Binder edits against an ASCH domain-containing protein

The target was an ASCH domain-containing protein: MITASSSLSAFWEARRDESPELPEAVPEAWAFGATPEHADGLLDLVLRGVKDGTASSMWDYEATGDPLPRVGDLSVILDGLGEPCAVIETTDLRVVPFDQVGEEHARAEGEGDRTLAHWRAVQERYWREHSENPRGYEPDMPVLCERFRLLWPGAPAVG

The starting design was an 85-residue minibinder: MEERLRREAEKIARVFRENPRAREFVLRAQEQVFPEDEELRERFREILEGWVSGGPPSLEDARFMRRVLRRIFRDPSAFGRFLSQ

Predicted starting complex, target first:
């Protein structure tokens, strides 16, 4: 049965109506936050240009077998109601040992006070407690630092 | 590793049991994340409903739920905060 969840398809068609150069394939959808309030909060940071980075463990990708992101990938971001709300484009990917991730990345993550100390505390705790791989956290673990740009809303039609 | 996954699943079940808005959010979100996989969406709903009703998480269901939730919440810090509630 065709599901009532066609709002992603409708959202993408509307984007393509406004910008026909966008690909026909519907991008993957996902949310930044874990609760409705957090999802809305982090999306707001993206919409205001405060957040344009995220990070992952390369060891977690190894453990799950999930495909790595690629520069140029498009993503549809969901709001706190689980509805499509924004389009981002992956613009940079770098694998960096955890202890060499710098302040620029921590600032790009946009959370808390945006400091490196905050980012390290949050991410170390996460990987110690919840990583997909049995190695968990190590100071030299390979971190995939991702940057992205907001393509819609508010993004100009740039080729 | 399996015992940690079971404890994690029990925490997840507790969060959803206590937070109806979080349940509604993930139920709607997974429809957007997996729009063409009806079997996955039905399994997610069934497992979630069972956990909310007090059913103990099985290891197989815990693995499935973690993978689905990880796809929905791709920001690691956000997922970690969810698991720590």
């Amino acid at each position: 049965m065709i599901t009532a969840s066609s709002s992603l398809s409708a959202f993408w068609e509307a984007r393509r109506d406004e910008s026909p150069e966008l690909p026909e394939a519907v991008p993957e959808a996902w949310a930044f936050g874990a609760t409705p309030e957090h999802a809305d909060g982090l999306l707001d940071l993206v919409l205001r240009g405060v957040k344009d980075g995220t990070a992952s463990s390369m060891w977690d990708y190894e453990a799950t077998g999930d495909p790595l992101p690629r520069v140029g990938d498009l993503s549809v971001i969901l709001d706190g109601l689980g509805e499509p709300c924004a389009v981002i484009e992956t613009t940079d990917l770098r694998v960096v040992p955890f202890d060499q991730v710098g302040e620029e990345h921590a600032r790009a993550e946009g959370e808390g006070d945006r400091t490196l100390a905050h980012w390290r505390a949050v991410q170390e705790r996460y990987w110690r407690e919840h990583s997909e791989n049995p190695r968990g956290y190590e100071p030299d673990m390979p971190v995939l630092c991702e940057r992205f740009r907001l393509l819609w809303p508010g993004a100009p039609a740039v080729g | 590793m399996e015992e940690r996954l079971r404890r994690e699943a029990e925490k997840i079940a507790r969060v959803f049991r206590e937070n109806p808005r979080a349940r509604e959010f993930v139920l709607r979100a997974q429809e957007q994340v997996f729009p063409e996989d009806e079997e996955l969406r039905e399994r997610f709903r069934e497992i979630l409903e069972g956990w909310v009703s007090g059913g103990p998480p099985s290891l197989e269901d815990a693995r499935f739920m973690r993978r689905v939730l990880r796809r929905i919440f791709r920001d690691p810090s956000a997922f970690g905060r969810f698991l720590s509630q």

All structures and binding outcomes here were predicted by computation, and none was measured in an assay.

The first candidate was R66->V/P76->L. In binder helix 4, R66 had formed a salt bridge with target E132 and a hydrogen bond to the backbone of target H130, while P76 in helix 5 rested against target Y126. The pair was predicted to be harmful. Leucine still reached Y126, but valine had no lasting contact, suggesting that the lost polar interactions were costly.

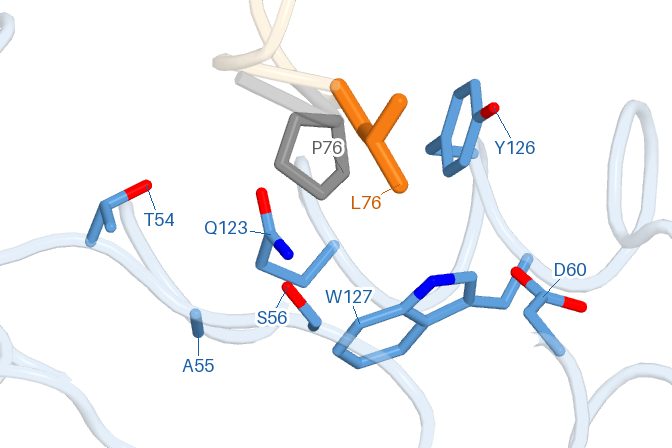
P76->L near target S56, Y126 and W127, with the old side chain gray, the new one orange and target residues blue. In every panel, a dashed line is a polar contact in that particular model; the text counts only contacts that most of the models share.

E8->L/R66->M replaced the same arginine along with E8 in helix 1, which only grazed target H130. This combination was predicted to be deleterious. Neither new residue held on to the target. Methionine has much of arginine's reach but no charge, so length alone probably could not serve beside target E132.

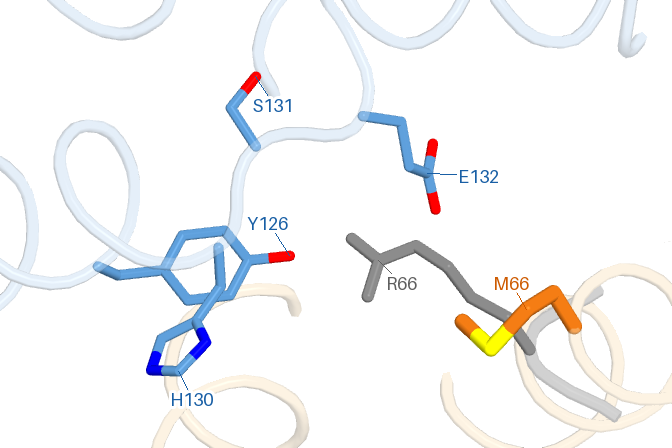
R66->M beside target H130, S131 and E132.

In E31->D/F73->Q, the helix 2 glutamate had touched target S5, and the loop phenylalanine had covered target G33 and A34. The edits were predicted to be severely harmful. No reliable binding arrangement emerged. A polar amide may be a poor cover for those small residues, though the shortened acid could also have mattered.

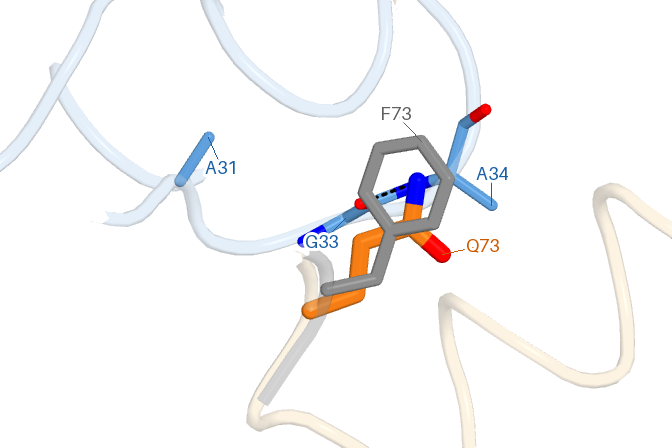
F73->Q beside target A31, G33 and A34.

R21->Y/R74->N exchanged two arginines. R21 in helix 2 had lain against target P36 and paired with E37, while loop residue R74 had lain against target W30 and paired with E28. A strongly deleterious effect was predicted. The binder's placement became uncertain, so neither the loss of charge nor either edit could be firmly blamed.

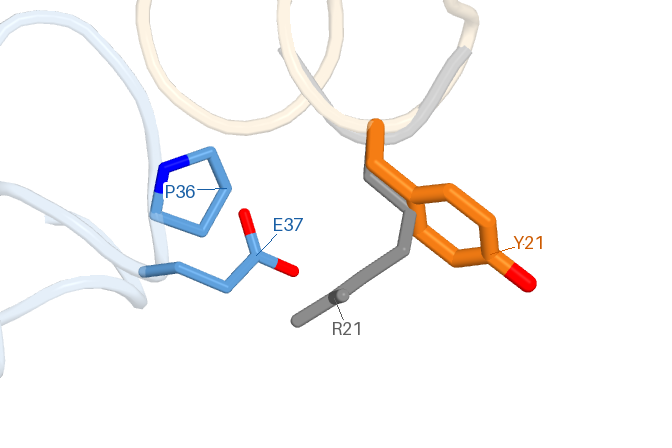
R21->Y near target P36 and E37, with the variant overlaid on the earlier design's pose.

Next came F25->H/I72->V. F25 in helix 2 had nestled among target A31, A34, T35, P36, A39, G80 and G82, and I72 in helix 4 had made a backbone hydrogen bond with target A31. The candidate was predicted to be harmful. Valine kept that bond. Histidine bonded to the backbones of target G33 and G80 but lost A31, A39 and G82, hinting that broad nonpolar coverage suited this patch better.

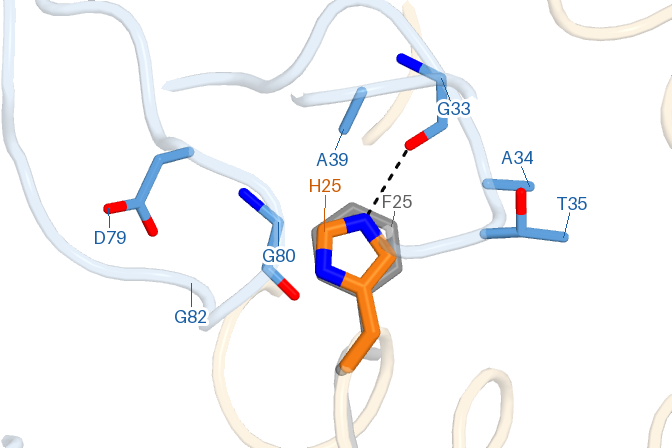
F25->H among target G33, A34, T35, A39 and G80.

R21->D/R28->Q altered the partner of target E37 and also helix 2's R28, which had lain along target G82 and formed a salt bridge with E83. The result was predicted to be neutral, and the starting design remained the running best. Aspartate put a like charge near E37, while glutamine hydrogen-bonded to E83 and also touched target L81. Both salt bridges therefore looked dispensable, unless glutamine's contacts masked a loss.

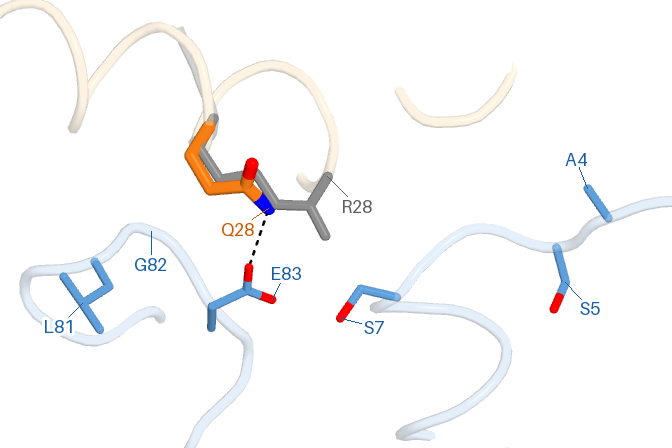
R28->Q beside target L81, G82 and E83.

R21->Y/R66->H put rings in place of the arginines that paired with target E37 and E132. These edits were predicted to be deleterious. Tyrosine only brushed target P36. Histidine hydrogen-bonded to E132 but lacked the salt bridge and the bond to target H130. Since binder position 21 had tolerated aspartate, position 66 was the likelier source of the loss.

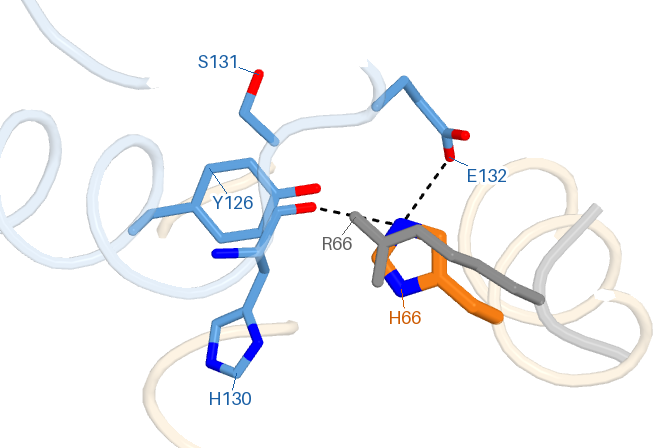
R66->H near target H130 and E132.

P57->I/R81->Y combined a loop proline that had no lasting target contact with a helix 5 arginine that hydrogen-bonded to target H38 and paired with E111. The combination was predicted to be beneficial and became the running best. Tyrosine lay against H38, and isoleucine stayed off the interface. Elsewhere, binder E8 settled against target H130, and binder R70 bonded to target Y126. Ring packing may have outweighed the lost salt bridge, although the loop edit could have contributed indirectly.

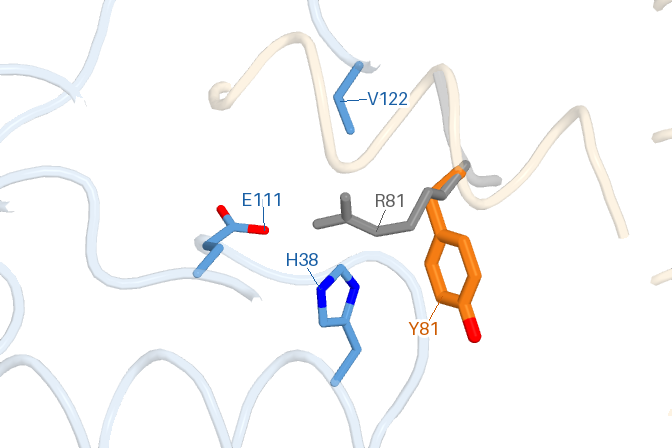
R81->Y near target H38, E111 and V122.

On that background, S53->A/F82->L changed a helix 3 serine with no stable target contact and a helix 5 phenylalanine touching target A34. Predicted to be helpful, both edits were carried into the new running best. Leucine retained A34, and alanine made no lasting contact. Binder R74 switched from target E28 to E146, and binder P76 gained target S56. Alanine may have steadied its helix, or leucine may have let the binder seat differently, but the two were not separated.

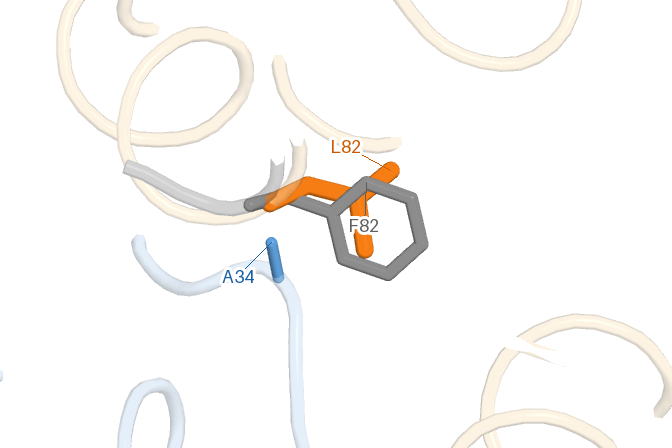
F82->L beside target A34.

R74->Q/Y81->P replaced the arginine now touching target W30 and E146 and the tyrosine against target H38. It was predicted to be very harmful. Glutamine kept W30 and bonded to target E28 but lost the salt bridge, while proline scarcely reached H38. Proline also lacks a backbone hydrogen-bond donor and may have disturbed helix 5.

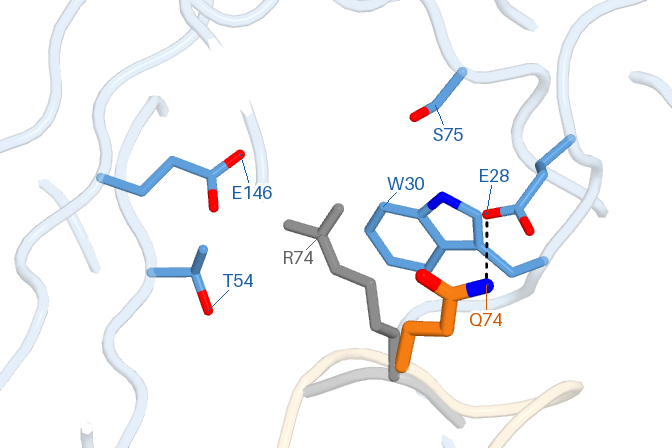
R74->Q near target E28, W30 and E146.

With R28->E/L82->W, the edits fell on the partner of target G82 and E83 and on the leucine against target A34. The prediction was a highly deleterious change. Glutamate brought a like charge close to E83. Tryptophan touched A34 and bonded to its backbone, but binder F25 lost A34 and binder R74 lost its salt bridge. Repulsion and crowding were both plausible causes.

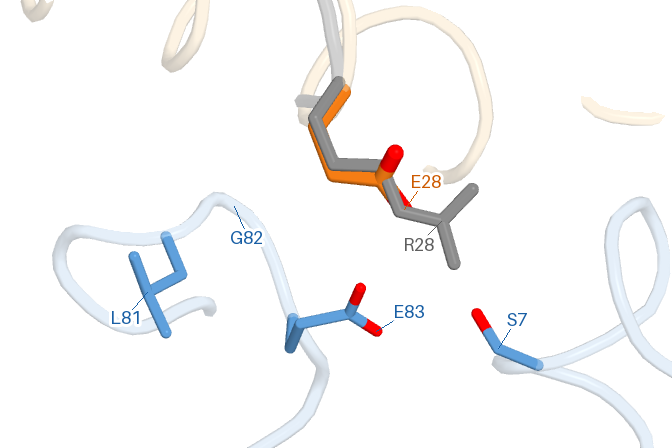
R28->E beside target L81, G82 and E83.

M1->F/R74->V changed the binder's first residue, which skimmed target S131 and E132, and the arginine at target W30 and E146. This pair was predicted to be harmful. Phenylalanine made only marginal contact with E132. Valine kept W30 without the salt bridge, and binder P76 lost target S56, suggesting that nonpolar contact with W30 was insufficient.

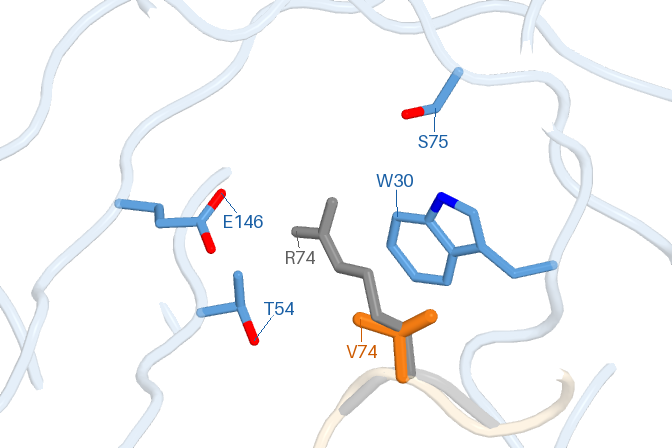
R74->V near target W30, T54 and E146.

R28->I/R74->M substituted nonpolar residues for the arginines paired with target E83 and E146. The effect was predicted to be severely deleterious. The model gave no dependable placement, leaving no contacts to interpret. Leaving those acids without polar partners was a possible cause.

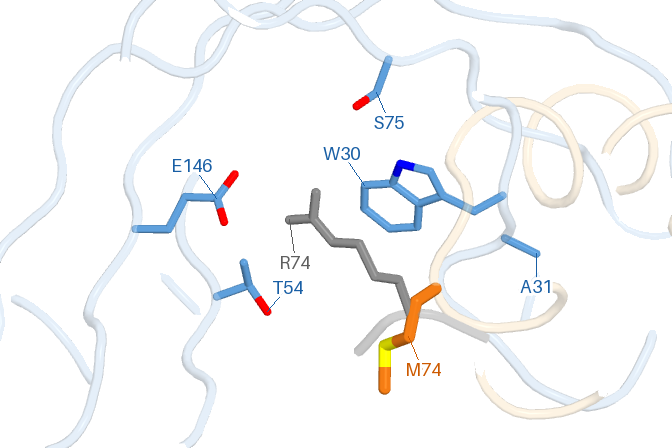
R74->M near target W30 and E146, with the variant overlaid on the earlier design's pose.

In E8->V/I72->R, the glutamate had by now been hydrogen-bonding to target H130, and the isoleucine had supplied the backbone bond to target A31. The candidate was predicted to be strongly harmful. Valine only grazed target E129 and H130. Arginine kept the backbone bond and paired with target E28, but binder F25 and R28 lost packing around target G82. The added salt bridge apparently could not offset the losses.

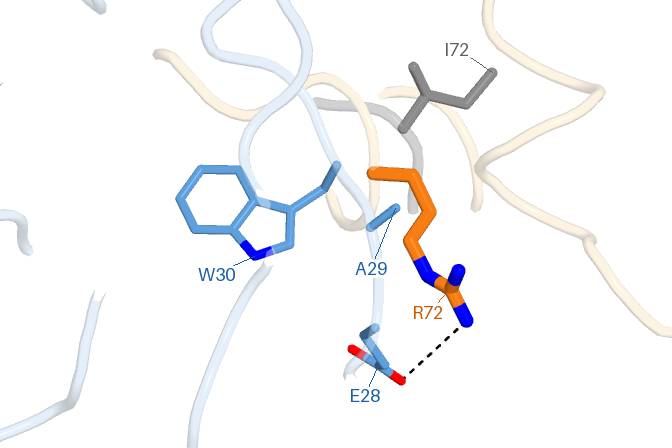
I72->R beside target E28, A29 and W30.

R71->I/L82->V replaced a helix 4 arginine lightly touching target E28, A29 and W30, plus the leucine at target A34. Together they were predicted to be highly deleterious. Isoleucine brushed W30 and valine retained A34, but binder R74 returned from target E146 to E28, while binder D75 and P76 lost target T54 and S56. Both new residues are beta-branched and less suited to helices, which may have shifted the intervening loop.

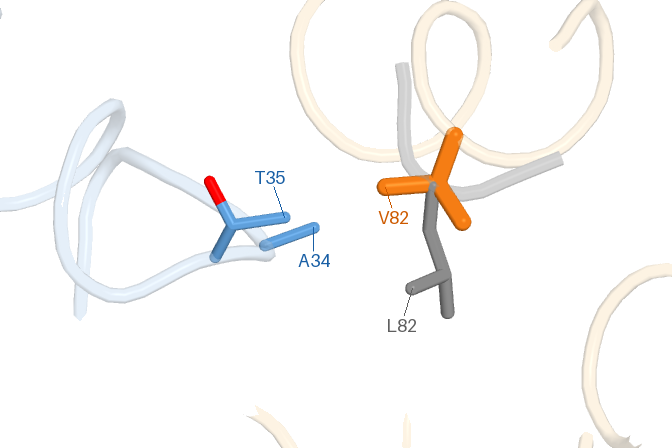
L82->V beside target A34 and T35.

R67->M/L82->Q changed a helix 4 arginine at the fringe of target T64 and D66, and again the leucine at target A34. A very harmful effect was predicted. Methionine had no lasting contact, glutamine moved to target H38, and binder F25 lost target A34, T35 and A39. Leucine may have helped hold the nonpolar cluster around A34 together.

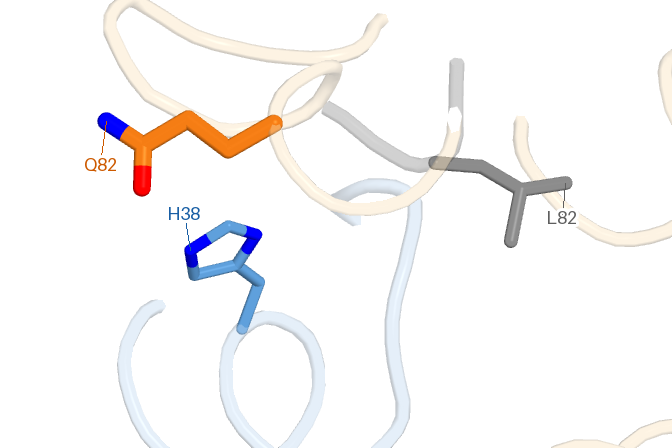
L82->Q near target H38, with the old binder overlaid on the new pose.

The best design overall carried S53->A/P57->I/R81->Y/F82->L. It was predicted to bind far better than the start, with a confidently modelled interface: MEERLRREAEKIARVFRENPRAREFVLRAQEQVFPEDEELRERFREILEGWVAGGPISLEDARFMRRVLRRIFRDPSAFGYLLSQ

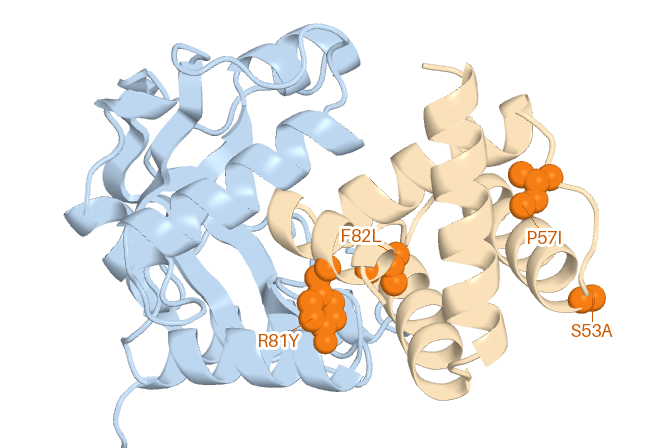
The final complex, with the target pale blue, the binder pale orange and side chains that differ from the start as orange spheres.

The predictions favored nonpolar coverage of the target surface around G33, A34 and P36, supplied by binder F25, F73 and L82, with binder Y81 against target H38. At binder position 82, designs with leucine fared better than those with phenylalanine, tryptophan, valine or glutamine. They also favored arginine at binder 66 for target H130 and E132, and at binder 74 for target W30 and a nearby glutamate. Binder I72 kept a backbone bond to target A31, and binder E8 bonded to target H130. Binder position 21 seemed permissive, and 28 accepted arginine or glutamine opposite target E83.

The predictions argued against polar replacements in the nonpolar cluster, uncharged residues at binder 66 or 74, an acid or isoleucine at 28, and proline at 81. Because every candidate combined two edits, each single-position preference remained an inference.